Target, a MarR family transcriptional regulator from Fulvivirga: MNIFDPLDQNIKKDVKIVAALERISHAFKVLQLREGKDRQLSPIQIQIMFFIQFHAAELCTVSHLAREFDLTKATVSDAVRVLLQKGLVEKTMDSTDSRSYYIKPTVEGQREINNMKDFGMPVLKSLKGLSTDEKNNLLNALFEIIRHLNKAGVISVQRICHNCAFYEKKEGQHFCNLLKSGLADADIRMDCPEFVAGN

Starting binder, a 120-residue nanobody: QVQLQESGGGLVQAGGSLRLSCAASGSTFGLKVFDWDRQAPGKQRELVATILVNGNTAYADSVKGRFTISRDNAKNTVYLQMNSLKPEDTAVYYCNAKLGLYTFLLLSYWGQGTQVTVSS

Predicted starting complex, target first:
């Protein structure tokens, strides 16, 4: 594909958008590595700590975390072992399966997460120059990209409202049957704690 | 857009009990992770108790067995039951609600605090 071909003007814009997303992804990696270096934690270790603090116990197994982050069970197991050794997480036995356990943060792990709360702020601050309409359009476009990547199998797990059993679209409006209310673009959740698959 | 209001603090004699409340209002959907922190005069703020998404709790060693955190989801209210109070429990107690934005951002919402004073 020659991006200078006049017949490919929409493809030229699409290529620039993809390149911009790649540069943003690089910024995420830089920020995660900087935060982890100061705390002797790898990026995946930080991600696991954030994830288990805010998700239900059944999502906090090595098997689910591997699916969640699109990594091998061995890679996740190694990361969890380090977190256990550092006293930042602990195992909770599954009452129905003695070979299964959930991972939860310790008080020390929670303290560490609280101390990391600002490392993502440069990305959040970069949005301040955008109007409300620009943010809404960007958010909707990003939701559609993520949904397509999930359907294509690149992202294994996605708990976005659009995929939720409680979601429906009424006359062009997003609606949540759990909340029994319409959802503005800003109300659409990418990681809803009440998510139920089935849409 | 979340506001937290603590209540229930006060003066109590050693060995007594207090129950703190933290009422959450505003955009509270999915807000399930709460901490109680405290700060005594001249000391750093410390995490006292937490309640997690599934209702599991954790406590600082200094309060284990004496303090109990609980949540009433219907009222969007979190409680701290404090029993067998000691003079060293004297502090301003802060409610903190936490919202994780996947694995990169954490938003914290803090109340204004409520004073607990335990006399000997």
């Amino acid at each position: 594909m020659n991006i200078f071909d006049p017949l490919d003007q929409n493809i030229k814009k699409d290529v620039k958008i993809v390149a911009a997303l790649e540069r943003i992804s690089h910024a995420f990696k830089v920020l995660q590595l900087r935060e982890g270096k100061d705390r002797q934690l790898s990026p995946i270790q930080i991600q696991i700590m954030f994830f288990i603090q805010f998700h239900a116990a059944e999502l906090c197994t090595v098997s689910h975390l591997a699916r969640e982050f699109d990594l091998t069970k061995a890679t996740v197991s190694d990361a969890v072992r380090v977190l256990l050794q550092k006293g930042l997480v602990e195992k909770t036995m599954d009452s129905t399966d003695s070979r299964s356990y959930y991972i939860k943060p310790t008080v020390e792990g929670q303290r560490e997460i609280n101390n990391m709360k600002d490392f993502g702020m440069p990305v959040l601050k970069s949005l301040k120059g955008l109007s409300t309409d620009e943010k809404n359009n960007l958010l909707n476009a990003l939701f559609e990209i993520i949904r397509h990547l999930n359907k294509a199998g690149v992202i294994s797990v996605q708990r976005i409202c659009h995929n939720c059993a409680f979601y429906e679209k009424k006359e062009g409006q997003h609606f949540c049957n759990l909340l029994k209310s319409g959802l503005a673009d800003a109300d659409i959740r990418m990681d809803c704690p009440e998510f139920v698959a089935g849409n | 857009q979340v506001q937290l209001q603590e209540s229930g603090g006060g003066l109590v004699q050693a060995g007594g009990s207090l129950r703190l409340s933290c009422a959450a209002s505003g955009s509270t959907f999915g807000l399930k992770v709460f901490d109680w922190d405290r700060q005594a005069p001249g000391k750093q703020r410390e995490l006292v108790a937490t309640i997690l998404v599934n209702g599991n709790t954790a406590y600082a060693d200094s309060v284990k067995g004496r303090f109990t955190i609980s949540r009433d989801n219907a009222k969007n209210t979190v409680y701290l039951q404090m029993n067998s109070l000691k003079p060293e429990d004297t502090a301003v107690y802060y409610c903190n609600a936490k919202l994780g934005l996947y694995t990169f951002l954490l938003l914290s919402y803090w109340g204004q605090g409520t004073q607990v004073t335990v006399s000997s």

The site combined a largely hydrophobic helical surface, including target Phe28, Phe50, Phe51 and Phe119, with loops carrying Phe54, Leu179 and Glu194. The binder's CDR3 covered the helices, CDR1 reached the loops, and CDR2 lay against target Pro105 and Gln110.

All structures and interface effects described here were computed, not measured. Numbering is sequential along each chain. Each candidate carried binder edits made on the template, the best design so far.

## Candidate 1

Tyr102Asn replaced a ring that contacted target Phe51 and hydrogen-bonded to Glu68; Leu106Val shortened a side chain against target Phe54 and Lys117. Predicted affinity fell. Val106 met target Phe50 and Phe54, but Asn102 only grazed Phe50, suggesting that it was too short to replace tyrosine's packing and hydrogen bond.

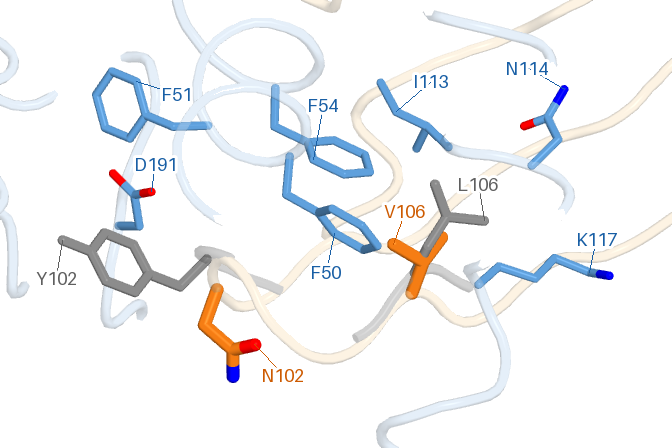
Leu106Val and Tyr102Asn (old side chains gray, new orange) with target Phe50, Phe51 and Phe54 (blue). Only one of the repeated predictions is pictured each time, with dashes for its possible hydrogen bonds; the description keeps to bonds found in a majority of the models.

## Candidate 2

Asp35Glu lengthened a residue skimming target Gln110 and Asn114, while Thr103Ser trimmed one among target Gln47, Phe50, Phe51 and Phe69. The predicted loss was large. Glu35 hydrogen-bonded to both neighbors, but Ser103 kept only Phe51 and Phe69. Threonine's methyl group probably helped fill this aromatic niche.

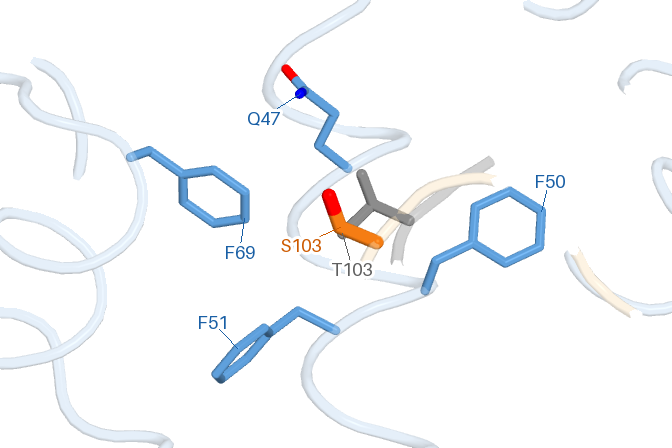
Thr103Ser with target Gln47, Phe50, Phe51 and Phe69.

## Candidate 3

Gly30Arg and Asn56Ser changed residues in marginal contact with target Pro193 and Lys104, respectively. The candidate ranked better and became the template. Arg30 only brushed target Glu194, but Ser56 settled against Lys104, and binder Leu31 gained target Pro193. Closer packing may explain the gain, though neither edit was isolated.

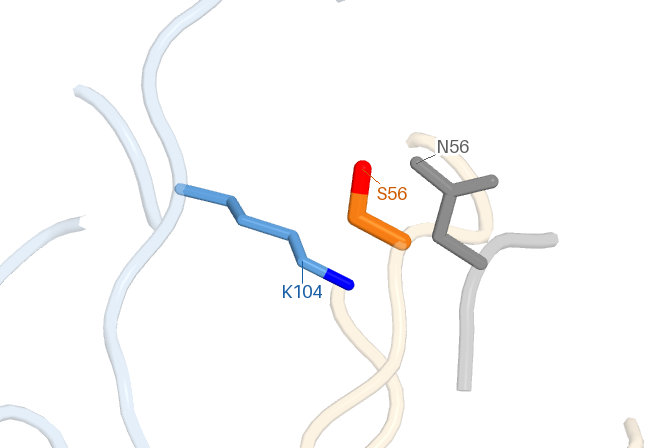
Asn56Ser beside target Lys104.

## Candidate 4

Thr28Ile, Val53Pro and Leu99Glu came together. Thr28 had no stable partner, Val53 rested on target Phe54, and Leu99 grazed that ring. Predicted affinity rose, and all three edits were kept. Ile28 lightly touched target Arg189, while the other two retained their predecessors' contacts. These small differences did not explain the gain.

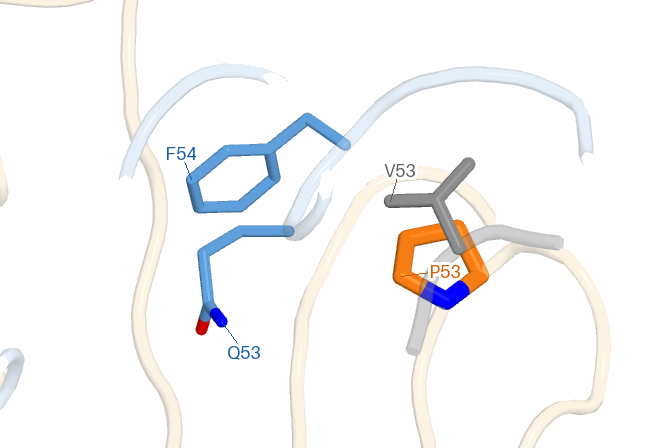
Val53Pro with target Gln53 and Phe54.

## Candidate 5

Pro53Leu replaced the proline on target Phe54, and Leu107Asp put a charge where leucine had skimmed target Leu124. The predicted effect was strongly negative. The binder could not be placed reliably, so contacts offered no explanation.

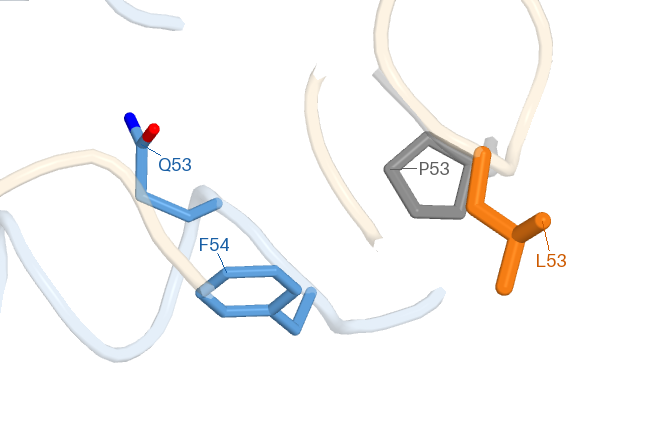
Pro53Leu, overlaid on the template's pose, with target Gln53 and Phe54.

## Candidate 6

Lys32Leu and Leu101Phe altered residues lacking stable target contacts in the template. A predicted gain followed, and both were carried forward. Leu32 remained unengaged and Phe101 only brushed target Arg189. However, binder Arg30 now lay against target Leu178 and Leu179, and binder Leu31 also reached Leu179, suggesting an indirect benefit through the seating of CDR1.

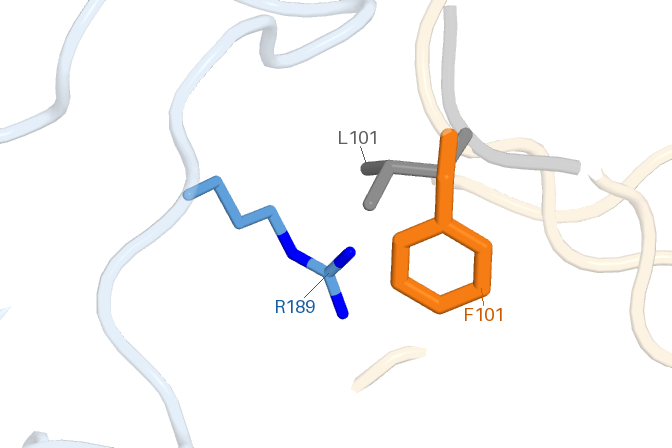
Leu101Phe near target Arg189.

## Candidate 7

Gly100Phe enlarged a residue grazing target Phe54; Phe104Asn removed a ring nestled among target Phe28, Leu31, Gln32, Phe119, Gly120 and Val123. This candidate ranked worse. Phe100 engaged target Phe54, His55 and Asp191, but Asn104 reached only target Phe50 and Phe119. A small polar amide probably suited the hydrophobic pocket poorly.

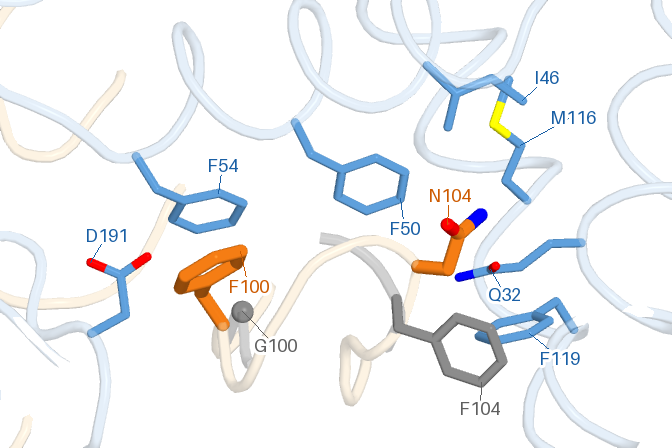
Phe104Asn and Gly100Phe with target Phe50, Phe54, Phe119 and Asp191.

## Candidate 8

Arg30Gly removed the side chain on target Leu178 and Leu179, and Phe101Leu replaced the ring near target Arg189. Predicted affinity fell sharply. Neither new residue held a contact, and binder Leu31 lost target Leu179, Cys192 and Glu194. Arginine's long side chain may have anchored CDR1 against these loops.

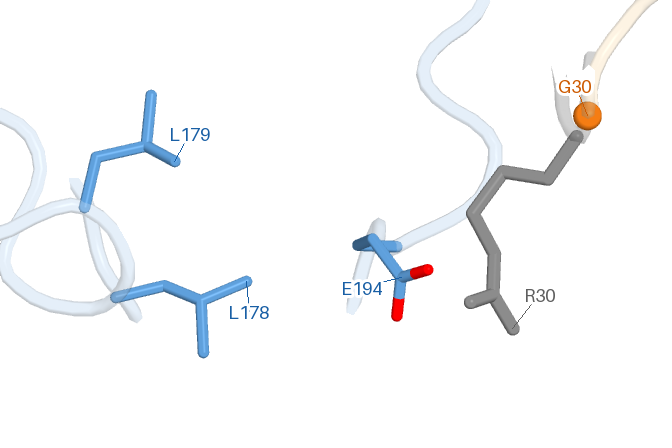
Arg30Gly with target Leu178, Leu179 and Glu194.

## Candidate 9

Arg30Gly, at the target Leu178 and Leu179 contact, was combined with Val33Ile and Tyr102Trp. Val33 had touched target Gln53 and Phe54, and Tyr102 target Phe51, Glu68 and Asp191. The result was a large predicted loss. Ile33 preserved its contacts, Gly30 had none, and Trp102 kept only Asp191. Looser CDR1 packing and the missing Glu68 hydrogen bond could both have contributed.

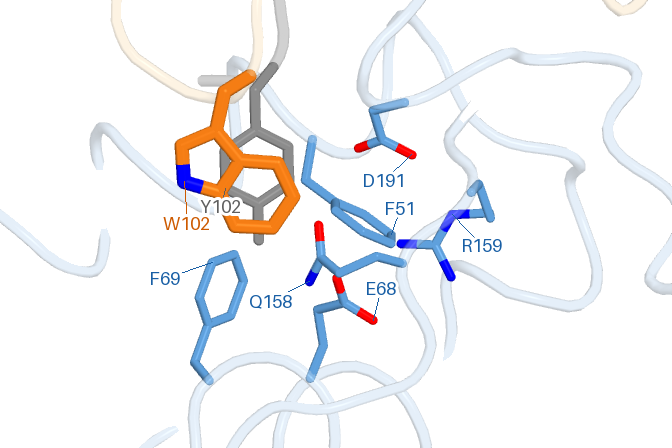
Tyr102Trp with target Phe51, Glu68 and Asp191.

## Candidate 10

Ser56Tyr enlarged the residue on target Lys104; Leu106Ile reshaped the one against target Phe50, Phe54 and Lys117. Predicted affinity was essentially unchanged, and the template stayed. Tyr56 added target Ala57 and Thr92, while Ile106 kept leucine's partners. The extra CDR2 contact apparently offered little.

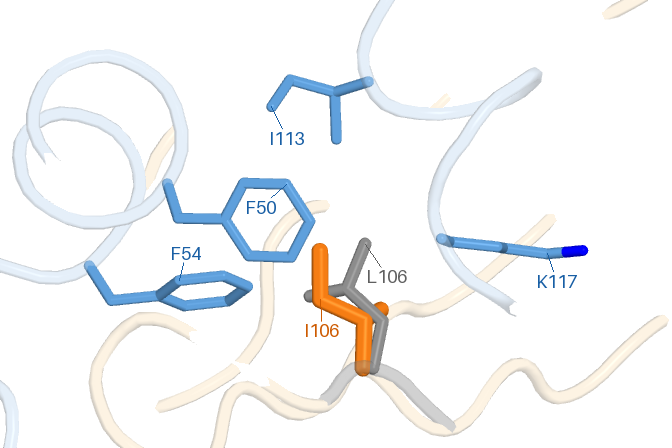
Leu106Ile with target Phe50, Phe54 and Lys117.

## Candidate 11

Thr57Gln changed a residue whose backbone hydrogen-bonded to target Lys104, and Phe104Met replaced the ring in the target's Phe28/Phe119 pocket. The candidate ranked about level and was not adopted. The backbone bond survived, and Met104 retained target Phe28, Leu31 and Phe119. A long, flexible hydrophobic chain seemed able to substitute for the ring.

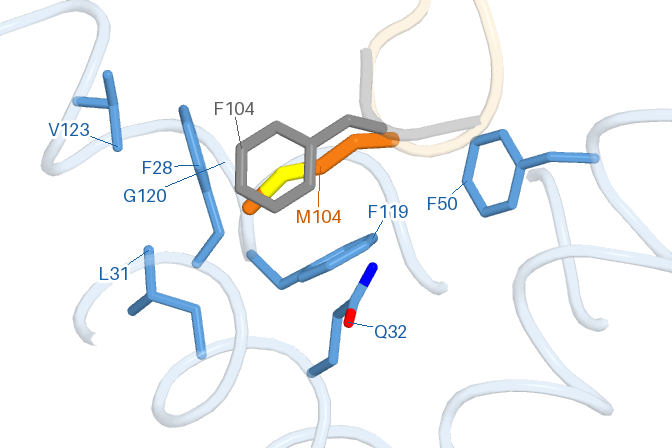
Phe104Met with target Phe28, Leu31 and Phe119.

## Candidate 12

Ser56Tyr, Phe101Met and Leu106Asn altered, respectively, the contact with target Lys104, a glancing one with Arg189, and those with Phe50, Phe54 and Lys117. The predicted effect was neutral, leaving the template in place. Tyr56 again added target Ala57 and Thr92, Met101 had no stable partner, and Asn106 lost Lys117. Binder positions 101 and 106 appeared tolerant, although Tyr56 may have offset a cost.

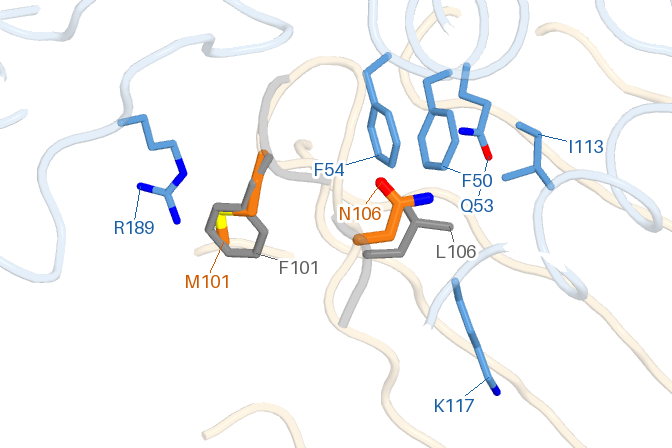
Leu106Asn and Phe101Met with target Phe50, Phe54, Lys117 and Arg189.

## Candidate 13

Glu99Asn replaced a residue by then salt-bridged to target Arg189, and Leu105Trp enlarged one resting on target Gly120. Predicted affinity fell. Asn99 hydrogen-bonded to Arg189 and Trp105 added target Lys117, but binder Phe104 lost target Leu31 and Val123. The lost charge pair or disturbance of the pocket by the bulky indole may have been responsible.

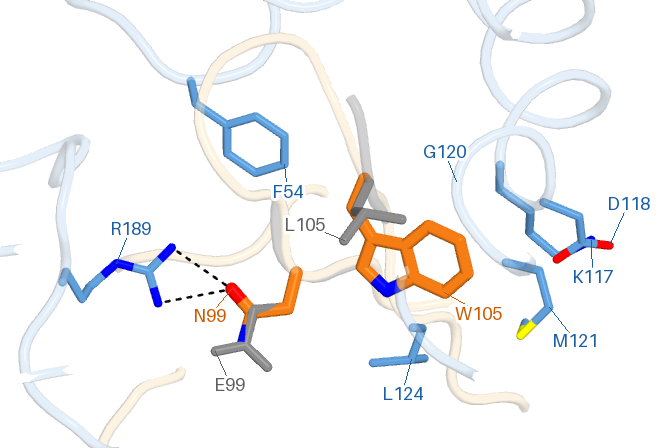
Leu105Trp and Glu99Asn with target Lys117, Gly120 and Arg189.

## Candidate 14

Asp35Glu extended a residue now hydrogen-bonded to target Asn114; Leu106Met replaced the leucine on target Phe50, Phe54 and Lys117. Predicted affinity held steady, and neither edit was kept. Glu35 preserved the bond, and Met106 added target Ile113. Tolerance of Glu35 here pointed to Thr103Ser as the likelier cause of candidate 2's loss.

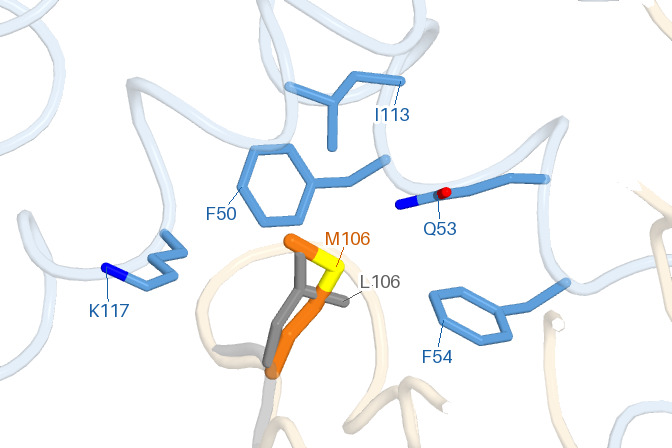
Leu106Met with target Phe50, Phe54, Ile113 and Lys117.

## Candidate 15

Pro53Leu changed a proline that now lay on target Pro193, and Phe104Ile replaced the ring in the target's Phe28/Phe119 pocket. The pair ranked worse. Leu53 kept Pro193, but neighboring binder Asn54 lost its hydrogen bond to the target His55 backbone. Ile104 retained only Phe28 and Phe119, perhaps lacking the reach of phenylalanine or methionine.

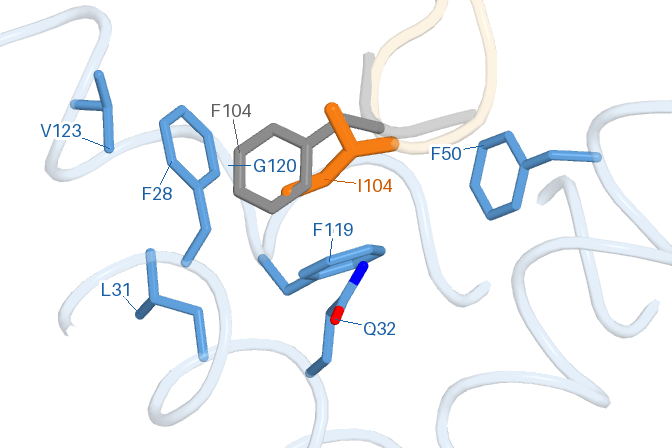
Phe104Ile with target Phe28, Leu31, Phe119 and Val123.

## Candidate 16

Tyr102Trp replaced the ring on target Phe51, Glu68 and Asp191, and Phe104Pro the ring in the hydrophobic pocket. Predicted affinity dropped steeply. Trp102 contacted target Met190 and Asp191, Pro104 met only target Phe50 and Phe119, and binder Thr103 lost target Gln47 and Phe50. Together the edits probably unseated this stretch of CDR3.

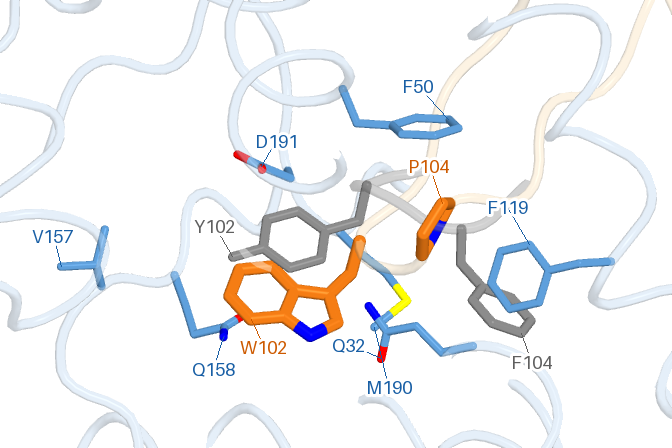
Phe104Pro and Tyr102Trp with target Phe50, Phe119, Met190 and Asp191.

## Final design and target preferences

Candidate 6 was the best overall and ranked far better than the start. It carried Thr28Ile, Gly30Arg, Lys32Leu, Val53Pro, Asn56Ser, Leu99Glu and Leu101Phe.

Final sequence: QVQLQESGGGLVQAGGSLRLSCAASGSIFRLLVFDWDRQAPGKQRELVATILPNGSTAYADSVKGRFTISRDNAKNTVYLQMNSLKPEDTAVYYCNAKEGFYTFLLLSYWGQGTQVTVSS

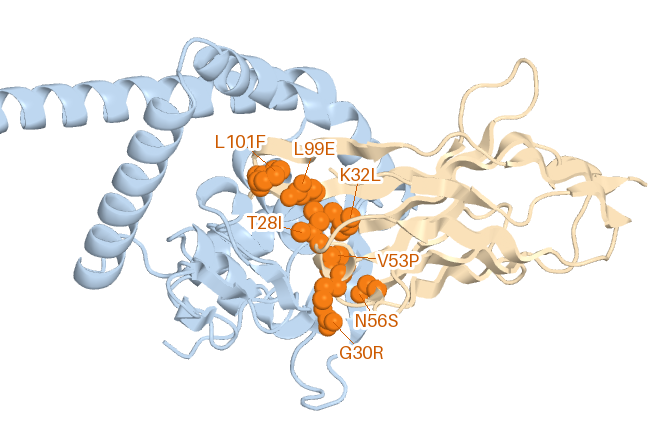
The final complex, with the target pale blue, the binder pale orange and side chains differing from the start as orange spheres.

The predictions favored preserving the binder's CDR3 core: tyrosine at 102 to pack and hydrogen-bond with target Glu68, threonine at 103 among the target's aromatic rings, and phenylalanine or methionine at 104 to fill the hydrophobic pocket. Around it, they favored binder Arg30 and Leu31 against the loop bearing target Leu179, Glu99 opposite target Arg189, and Pro53 in CDR2. Binder positions 35, 56, 57 and 106 accepted alternatives.

Predicted losses accompanied glycine at binder position 30, leucine at 53, asparagine or tryptophan at 102, serine at 103, asparagine, isoleucine or proline at 104, and Asn99 paired with Trp105. Because edits always came in groups, these assignments remain inferences. Overall, the predictions favored seating CDR1 and CDR2 more closely around an intact CDR3 core.